# Two Helices on a Strand Face: GDP-Mannose Pyrophosphatase

The target is GDP-mannose pyrophosphatase from Rhodospirillaceae, an enzyme that hydrolyses GDP-mannose. The binder is a small helical protein of 68 residues. Nothing here has been tested at the bench: the structures are predicted, and each effect is called from a structure prediction model's own confidence in the interface.

Target sequence: MAPPVRLLGRRPACENRVWRVDFDHIAADGVEVPNYLTMVPKGLRPDGIGGVSVLPVTADGFVLLRNYRHAVDAWLWELPRGFVDAGESAESAARRELEEEAGLTCDPADLVPLGFFYPEASTIRAKGALFAATRCRPAATPRDSEPGLGQPVTVSHDELARMLNDGEIEDASTAIACHRYFSVRP

Starting binder sequence: MKLSPEEQQEVLNDPPSAAAVERKLSILRGAFDNHGDIPWEELPEEQRQELVDAVFETVNYERIMRNR

The chemical problem is a mixed surface. The target offers strands lined with nonpolar side chains (C14, W19, V21, F23, V31, V33, L37, M39), but charged and polar groups sit among and around them: R11, D29, E120, S122, T123. A binder has to bury the greasy part without stranding the polar part. The starting design lays its second and third helices here. Helix 2 runs past W19, M39 and E120, and helix 3 past F23, L37 and Y36.

## A54D

The first round changes one residue in the middle of helix 3. A54 of the binder packs on F23 and L37 of the target.

Entry for A54D: relative to the best design so far, predicted binding deteriorates sharply. The model no longer places the binder with confidence, so no new contacts can be read. The likely reason is charge, since aspartate would bring a carboxylate to two nonpolar side chains. A54 stays.

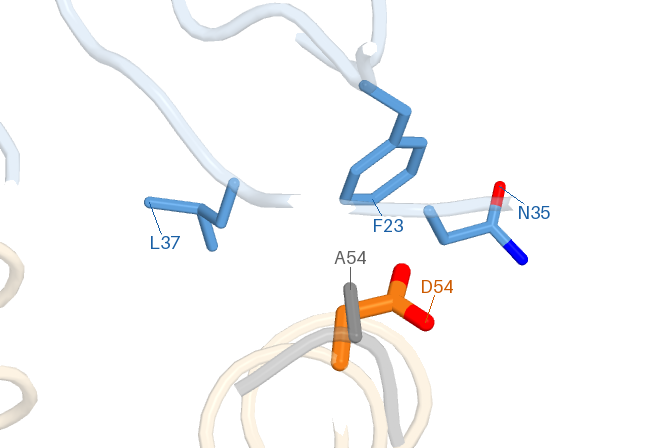
Close-up of A54D, with the old side chain in gray, the new one in orange and target residues F23, N35 and L37 in blue. Here and below, any dashes link polar atoms that lie close in one sampled model; the discussion ignores those that don't recur across predictions.

## H35D

H35 lies at the end of helix 2, where it packs on target V18 and W19 and hydrogen-bonds to W19.

There is reason to expect, on the computed evidence, that H35D makes binding to the target stronger. D35 keeps the hydrogen bond to W19 and the packing on V18, adds packing on F83, and its backbone hydrogen-bonds to N16. A plausible reading is that the smaller, acidic side chain still satisfies W19 while fitting more easily. H35D is carried forward.

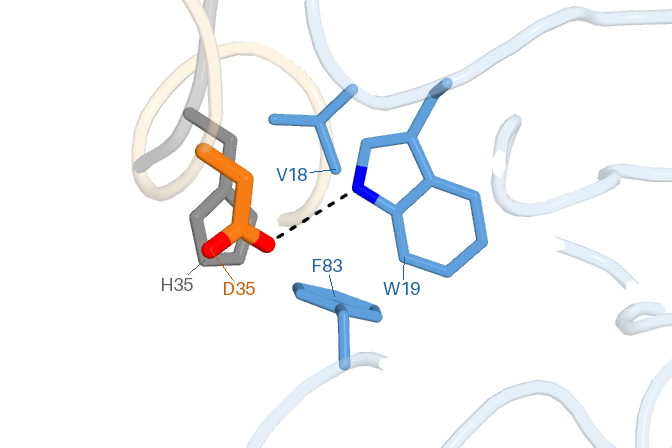
Close-up of H35D beside target residues V18, W19 and F83.

## K2N and Q8T

Two substitutions fall near the binder's N-terminus. K2, in a loop, packs on target D29; Q8, in helix 1, makes only slight contact with D29, G30 and V31.

Variant K2N with Q8T, scored against the target: no real change in predicted affinity. N2 has no lasting contact and T8 just grazes V31, while the binder's R68 now hydrogen-bonds to the backbone of D29. The edge contacts were thin to begin with, which probably explains why so little is lost. Neither substitution is kept.

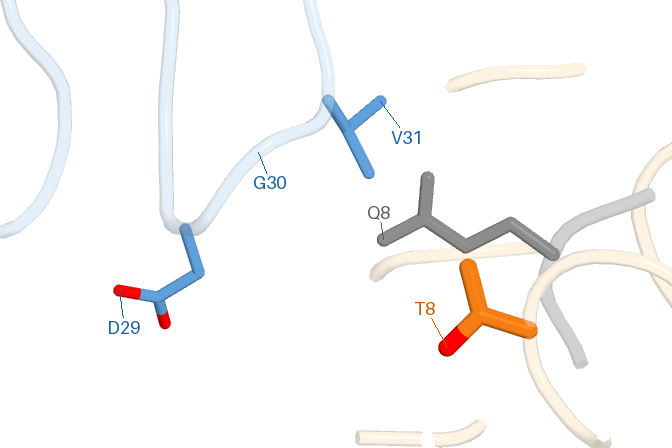
Close-up of Q8T near target residues D29, G30 and V31.

## Q47M, Y61F and E62D

All three positions are in helix 3. Q47 packs on target C14, Y61 on I26, V31, V33 and Y36, and E62 hydrogen-bonds to Y36.

Entry for Q47M, Y61F and E62D: relative to the best design so far, predicted binding improves. M47 packs on A13 as well as C14. F61 keeps all its partners and adds V5 and A28. D62 retains the hydrogen bond to Y36 and packs against it too. Swapping polar groups for nonpolar ones at 47 and 61 probably suits these mostly nonpolar neighbours, but the round cannot say which substitution matters most. All three are carried forward.

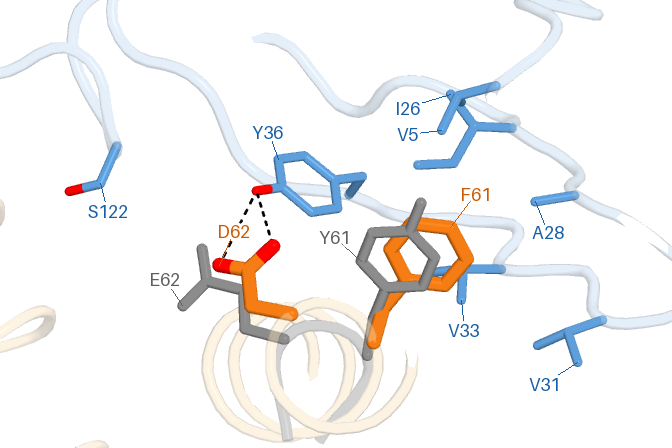
Close-up of Y61F and E62D, with target residues V5, I26, A28, V31, V33, Y36 and S122.

## Q49E

Q49 is also in helix 3, but it has no steady contact with the target.

There is reason to expect that Q49E makes predicted binding to the target neither stronger nor weaker. E49 touches nothing on the target either, and the only recorded shift is that F61 loses its packing on A28. A side chain away from the interface probably has little to say about it. Q49 stays.

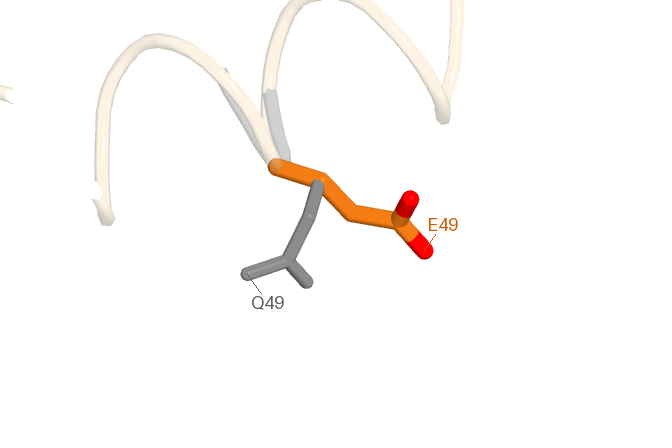
Close-up of Q49E, with no target residue near enough to be drawn.

## T58M and M65Y

T58, in helix 3, packs on target Y36, and its side chain hydrogen-bonds to the backbone of L37. M65, further along the helix, packs on P4 and A28.

Variant T58M with M65Y, scored against the target: a large loss in predicted affinity. M58 packs on Y36 and L37 but gives up the hydrogen bond, and Y65 keeps P4 but loses A28. Helix 1 also lets go, as L12 leaves V31 and V33. Methionine cannot replace threonine's hydroxyl, which may be part of the cost, though the two substitutions are not separated. Neither is kept.

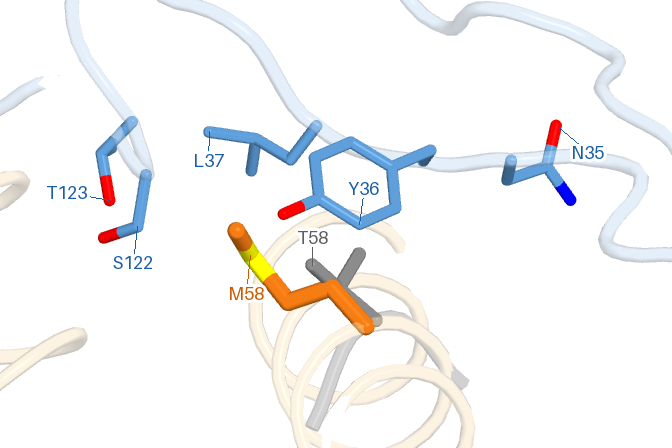
Close-up of T58M near target residues N35, Y36, L37, S122 and T123.

## F32S and E57L

F32, in helix 2, packs on target C14, E15, N16, V21 and M39. E57, in helix 3, packs on P34, and its side chain hydrogen-bonds to the backbone of N35.

Entry for F32S and E57L: relative to the best design so far, predicted binding falls away badly. S32 only brushes W19, L57 lightly touches V33 and N35, and D35 loses its hydrogen bonds to N16 and W19. Serine is probably too small and polar to fill the space of a phenylalanine, but E57L shares the round. Both are dropped.

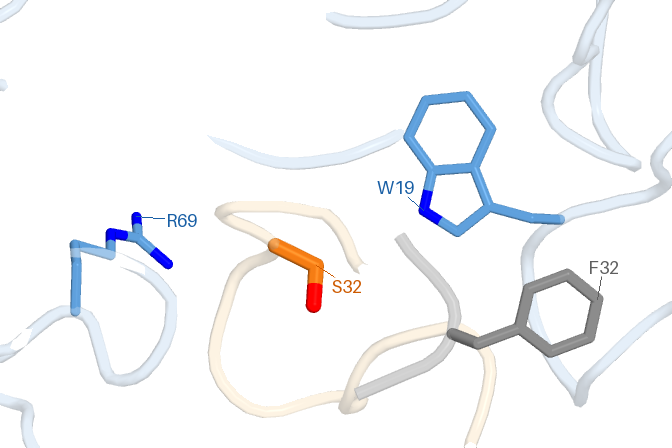
Close-up of F32S, the old binder laid onto the new pose, with target residues W19 and R69.

## A31I and L51P

A31, in helix 2, packs on target W19 and M39, and its backbone hydrogen-bonds to W19. L51, in helix 3, packs on C14, V21 and F23.

There is reason to expect that A31I with L51P makes binding to the target much weaker, as modelled. I31 holds its packing but loses the backbone hydrogen bond, and P51 keeps only F23. Proline generally disrupts the middle of a helix, so it is a likely contributor, though not an isolated one. The best design so far is unchanged.

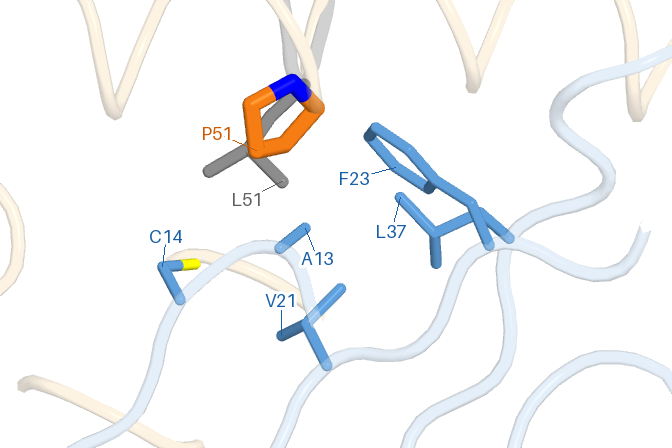
Close-up of L51P near target residues A13, C14, V21, F23 and L37.

## S17A and I27L

Both residues are in helix 2. S17 makes no steady target contact; I27 packs on E120 and T123.

Variant S17A with I27L, scored against the target: a gain in predicted affinity. L27 keeps both partners and adds M39, while A17 still touches nothing. Nearby, L28 now packs on L37, although Q8 and L12 lose their contacts with V31 and V33. Leucine is the same size as isoleucine but differently branched, which may let it reach M39; any part played by S17A is not visible in the contacts. Both are carried forward.

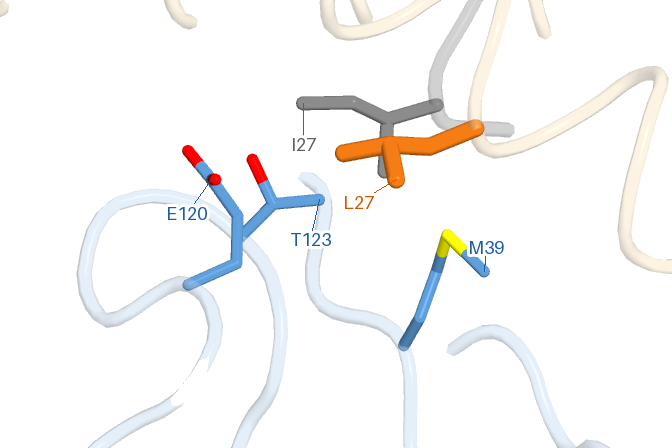
Close-up of I27L near target residues M39, E120 and T123.

## A54I and M65R

Helix 3 is revisited. A54 packs on target F23 and L37, M65 on A28.

Entry for A54I and M65R: relative to the best design so far, predicted binding deteriorates. I54 keeps its partners and adds N35, and R65 still packs on A28, so the direct contacts do not account for the loss. Elsewhere, E50 loses its salt bridge with R11 and F61 its packing on V5. Isoleucine's extra bulk may disturb the fit, but that is only an inference. Neither is kept.

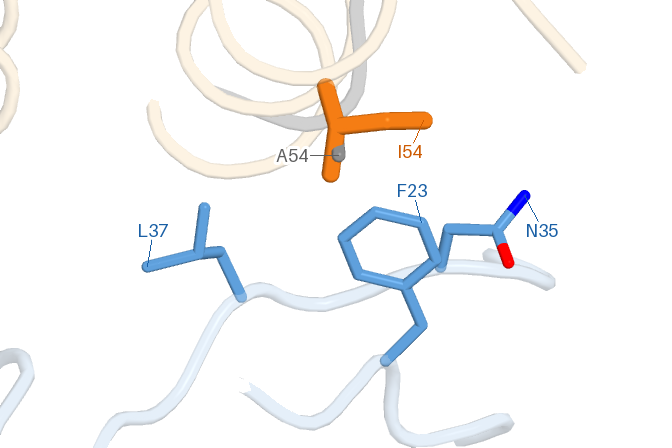
Close-up of A54I near target residues F23, N35 and L37.

## E50R, E57L and R68K

E50, in helix 3, forms a salt bridge with target R11 and packs on F23. E57 makes slight contact with V33, P34 and N35. R68, near the C-terminus, packs on V31, and its side chain hydrogen-bonds to the backbone of D29.

There is reason to expect that these three together make predicted binding to the target neither stronger nor weaker. R50 loses the salt bridge and merely grazes F23, L57 still touches lightly, and K68 packs on D29. F32 gains packing on E15 and V21, which might compensate, but the contacts do not settle why so little changes. None is kept.

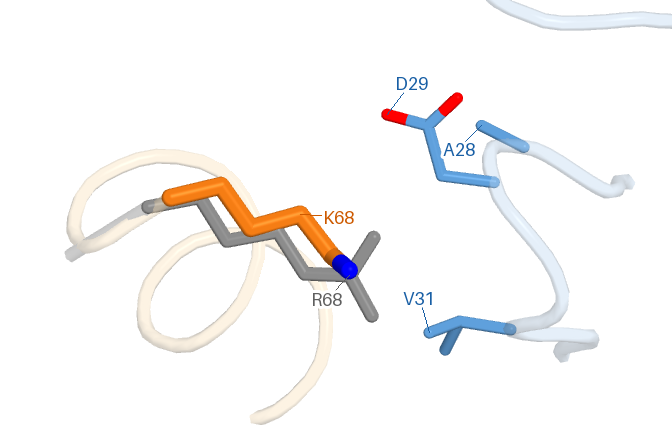
Close-up of R68K near target residues A28, D29 and V31.

## D62E

D62, in helix 3, hydrogen-bonds to target Y36 and packs on it.

Variant D62E, scored against the target: no appreciable change in predicted affinity. E62 makes the same two contacts. The two acids carry the same charge and differ only in length, so either probably serves here. D62 stays.

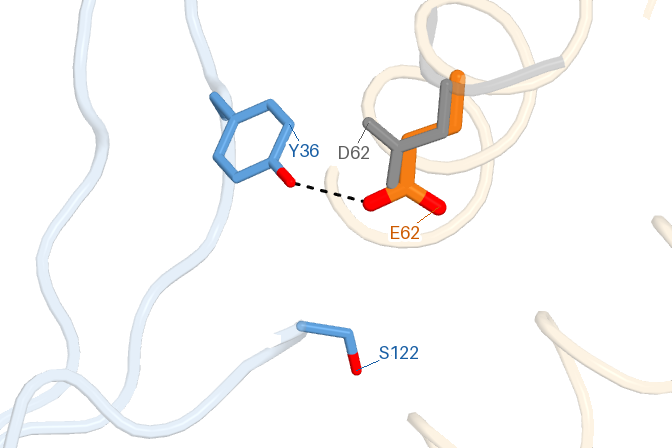
Close-up of D62E near target residues Y36 and S122.

## G36T, E57Y and T58R

G36, in the loop after helix 2, barely meets target N16. E57 lightly touches V33, P34 and N35. T58 packs on Y36, and its side chain hydrogen-bonds to the backbone of N35 and L37.

Entry for G36T, E57Y and T58R: relative to the best design so far, predicted binding deteriorates sharply. The pose is too uncertain to read contacts from. Larger side chains at all three positions may crowd the interface, but nothing here tells them apart. All are dropped.

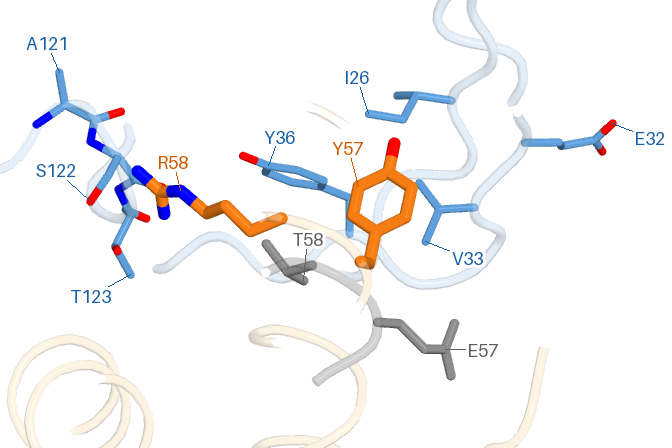
Close-up of E57Y and T58R, the variant laid onto the earlier design's pose, with target residues I26, E32, V33, Y36, A121, S122 and T123.

## A31Q, F32Y and A54E

A31 packs on target W19, and its backbone hydrogen-bonds to N16. F32 packs on C14, and A54 on F23 and L37.

There is reason to expect that this trio makes binding to the target much weaker, by the model's estimate. Again no trustworthy pose emerges. All three substitutions add polarity where the contacts are largely nonpolar, and A54E brings a negative charge to F23 and L37 just as A54D did. The blame cannot be divided, and none is kept.

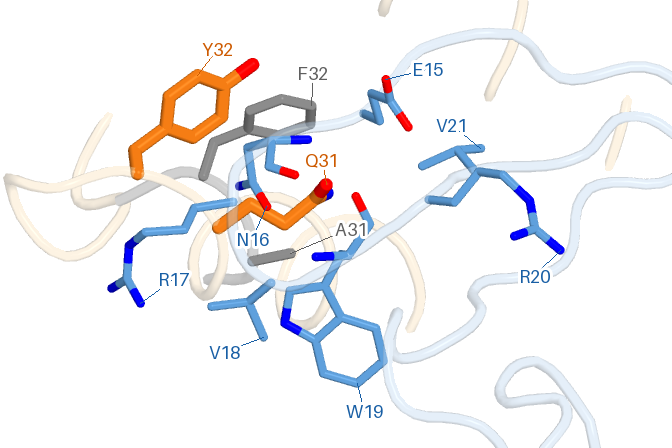
Close-up of A31Q and F32Y, the variant laid onto the earlier design's pose, with target residues E15, N16, R17, V18, W19, R20 and V21.

## K24M, E50I and L51A

K24, in helix 2, uses its side chain to hydrogen-bond to T123 and to the backbone of S122. E50 forms the salt bridge with R11 and packs on F23; L51 packs on C14, V21 and F23.

Variant K24M, E50I and L51A, scored against the target: a large loss in predicted affinity. The binder's placement is again uncertain. Methionine cannot make lysine's hydrogen bonds, and alanine fills less space than leucine; either could contribute. Losing the salt bridge is a weaker explanation, since E50R lost it too without a predicted penalty. The earlier residues stay.

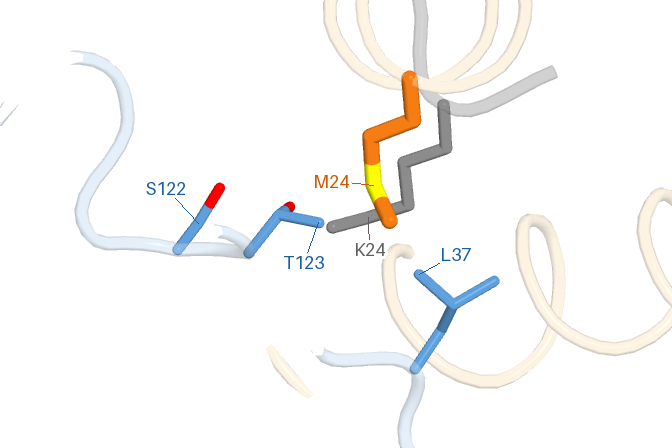
Close-up of K24M near target residues L37, S122 and T123.

## L27F and M47H

L27, in helix 2, packs on target M39, E120 and T123. M47, in helix 3, packs on C14.

Entry for L27F and M47H: relative to the best design so far, predicted binding deteriorates. F27 keeps only E120, H47 has no steady contact, and L28 loses M39. The flat aromatic ring probably fits this spot less well than leucine, and the more polar histidine gives up the contact with C14; the two effects are not separated. Neither is kept.

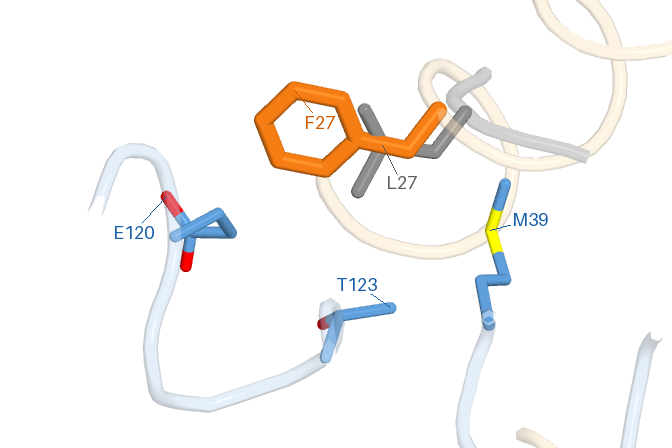
Close-up of L27F near target residues M39, E120 and T123.

## L27Y, D35G and T58R

L27 again packs on target M39, E120 and T123. D35 packs on V18 and W19 and hydrogen-bonds to W19. T58 packs on Y36, and its side chain hydrogen-bonds to the backbone of N35 and L37.

There is reason to expect that this combination makes binding to the target much weaker, again as a prediction. R58 gains contacts, with hydrogen bonds to Y36 and to the backbone of L37 and S122. Yet Y27 barely reaches M39, G35 keeps only faint contacts, R23 loses its salt bridge with E120, and K24 loses the backbone of S122. The new arginine probably does not repay what its neighbours give up. None is kept.

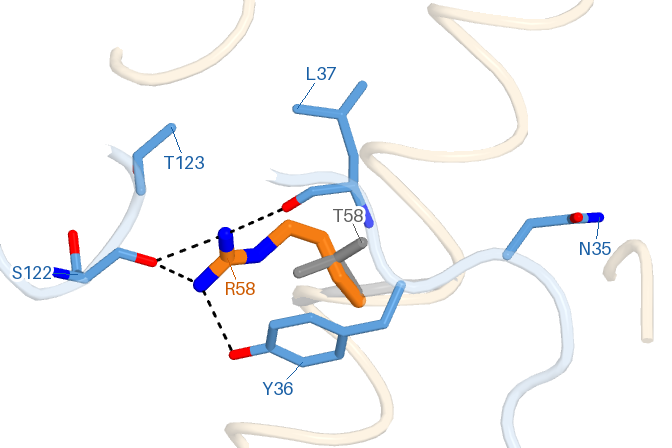
Close-up of T58R near target residues N35, Y36, L37, S122 and T123.

## The Best Design Overall

The best design overall carries S17A, I27L, H35D, Q47M, Y61F and E62D. Its predicted binding is far stronger than that of the starting design, and the model is confident of the interface.

Final binder sequence: MKLSPEEQQEVLNDPPAAAAVERKLSLLRGAFDNDGDIPWEELPEEMRQELVDAVFETVNFDRIMRNR

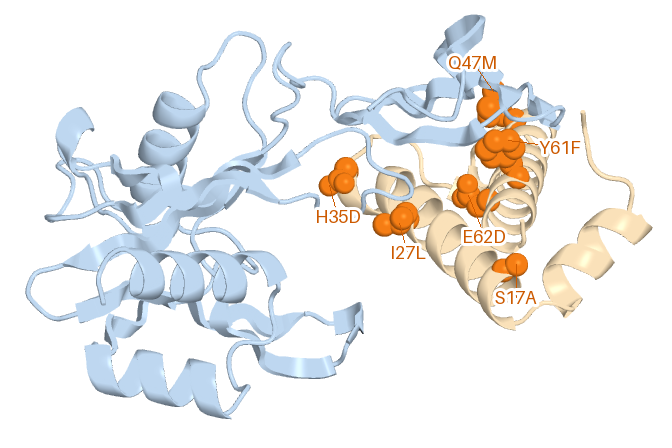
The whole final complex, target in pale blue and binder in pale orange, with side chains that differ from the start shown as orange spheres.

## What This Target Wants from a Binder

The predictions favor a nonpolar core on two helices, edged by a few well-placed polar groups. On helix 2, leucine at 27 covers M39, E120 and T123; isoleucine, phenylalanine and tyrosine all appear in weaker-scoring designs, though never as the only difference. Phenylalanine at 32 looks worth keeping, as does alanine at 31, with the same caution. On helix 3, leucine at 51 and phenylalanine at 61 meet the nonpolar strands, and methionine at 47 sits well on C14.

Position 54 gives the clearest warning. It wants a small, uncharged residue, because aspartate alone is enough to spoil the prediction. Bulk there is also suspect, though isoleucine was tried only alongside M65R.

The polar positions are specific. Aspartate at 35, which improves the prediction on its own, answers W19. An acid at 62, of either length, answers Y36. Threonine at 58 holds the backbone of N35 and L37, and both methionine and arginine there came with large predicted losses, always in company. Lysine at 24 reaches S122 and T123 and is probably best left alone.

Other places look forgiving. Position 49 tolerates a change by itself, and 50, 57 and 68 tolerate one particular joint change, even at the cost of the salt bridge with R11. What the predictions advise against is charge facing F23 and L37, proline within helix 3, and judging a substitution by the contacts it gains without counting those its neighbours lose.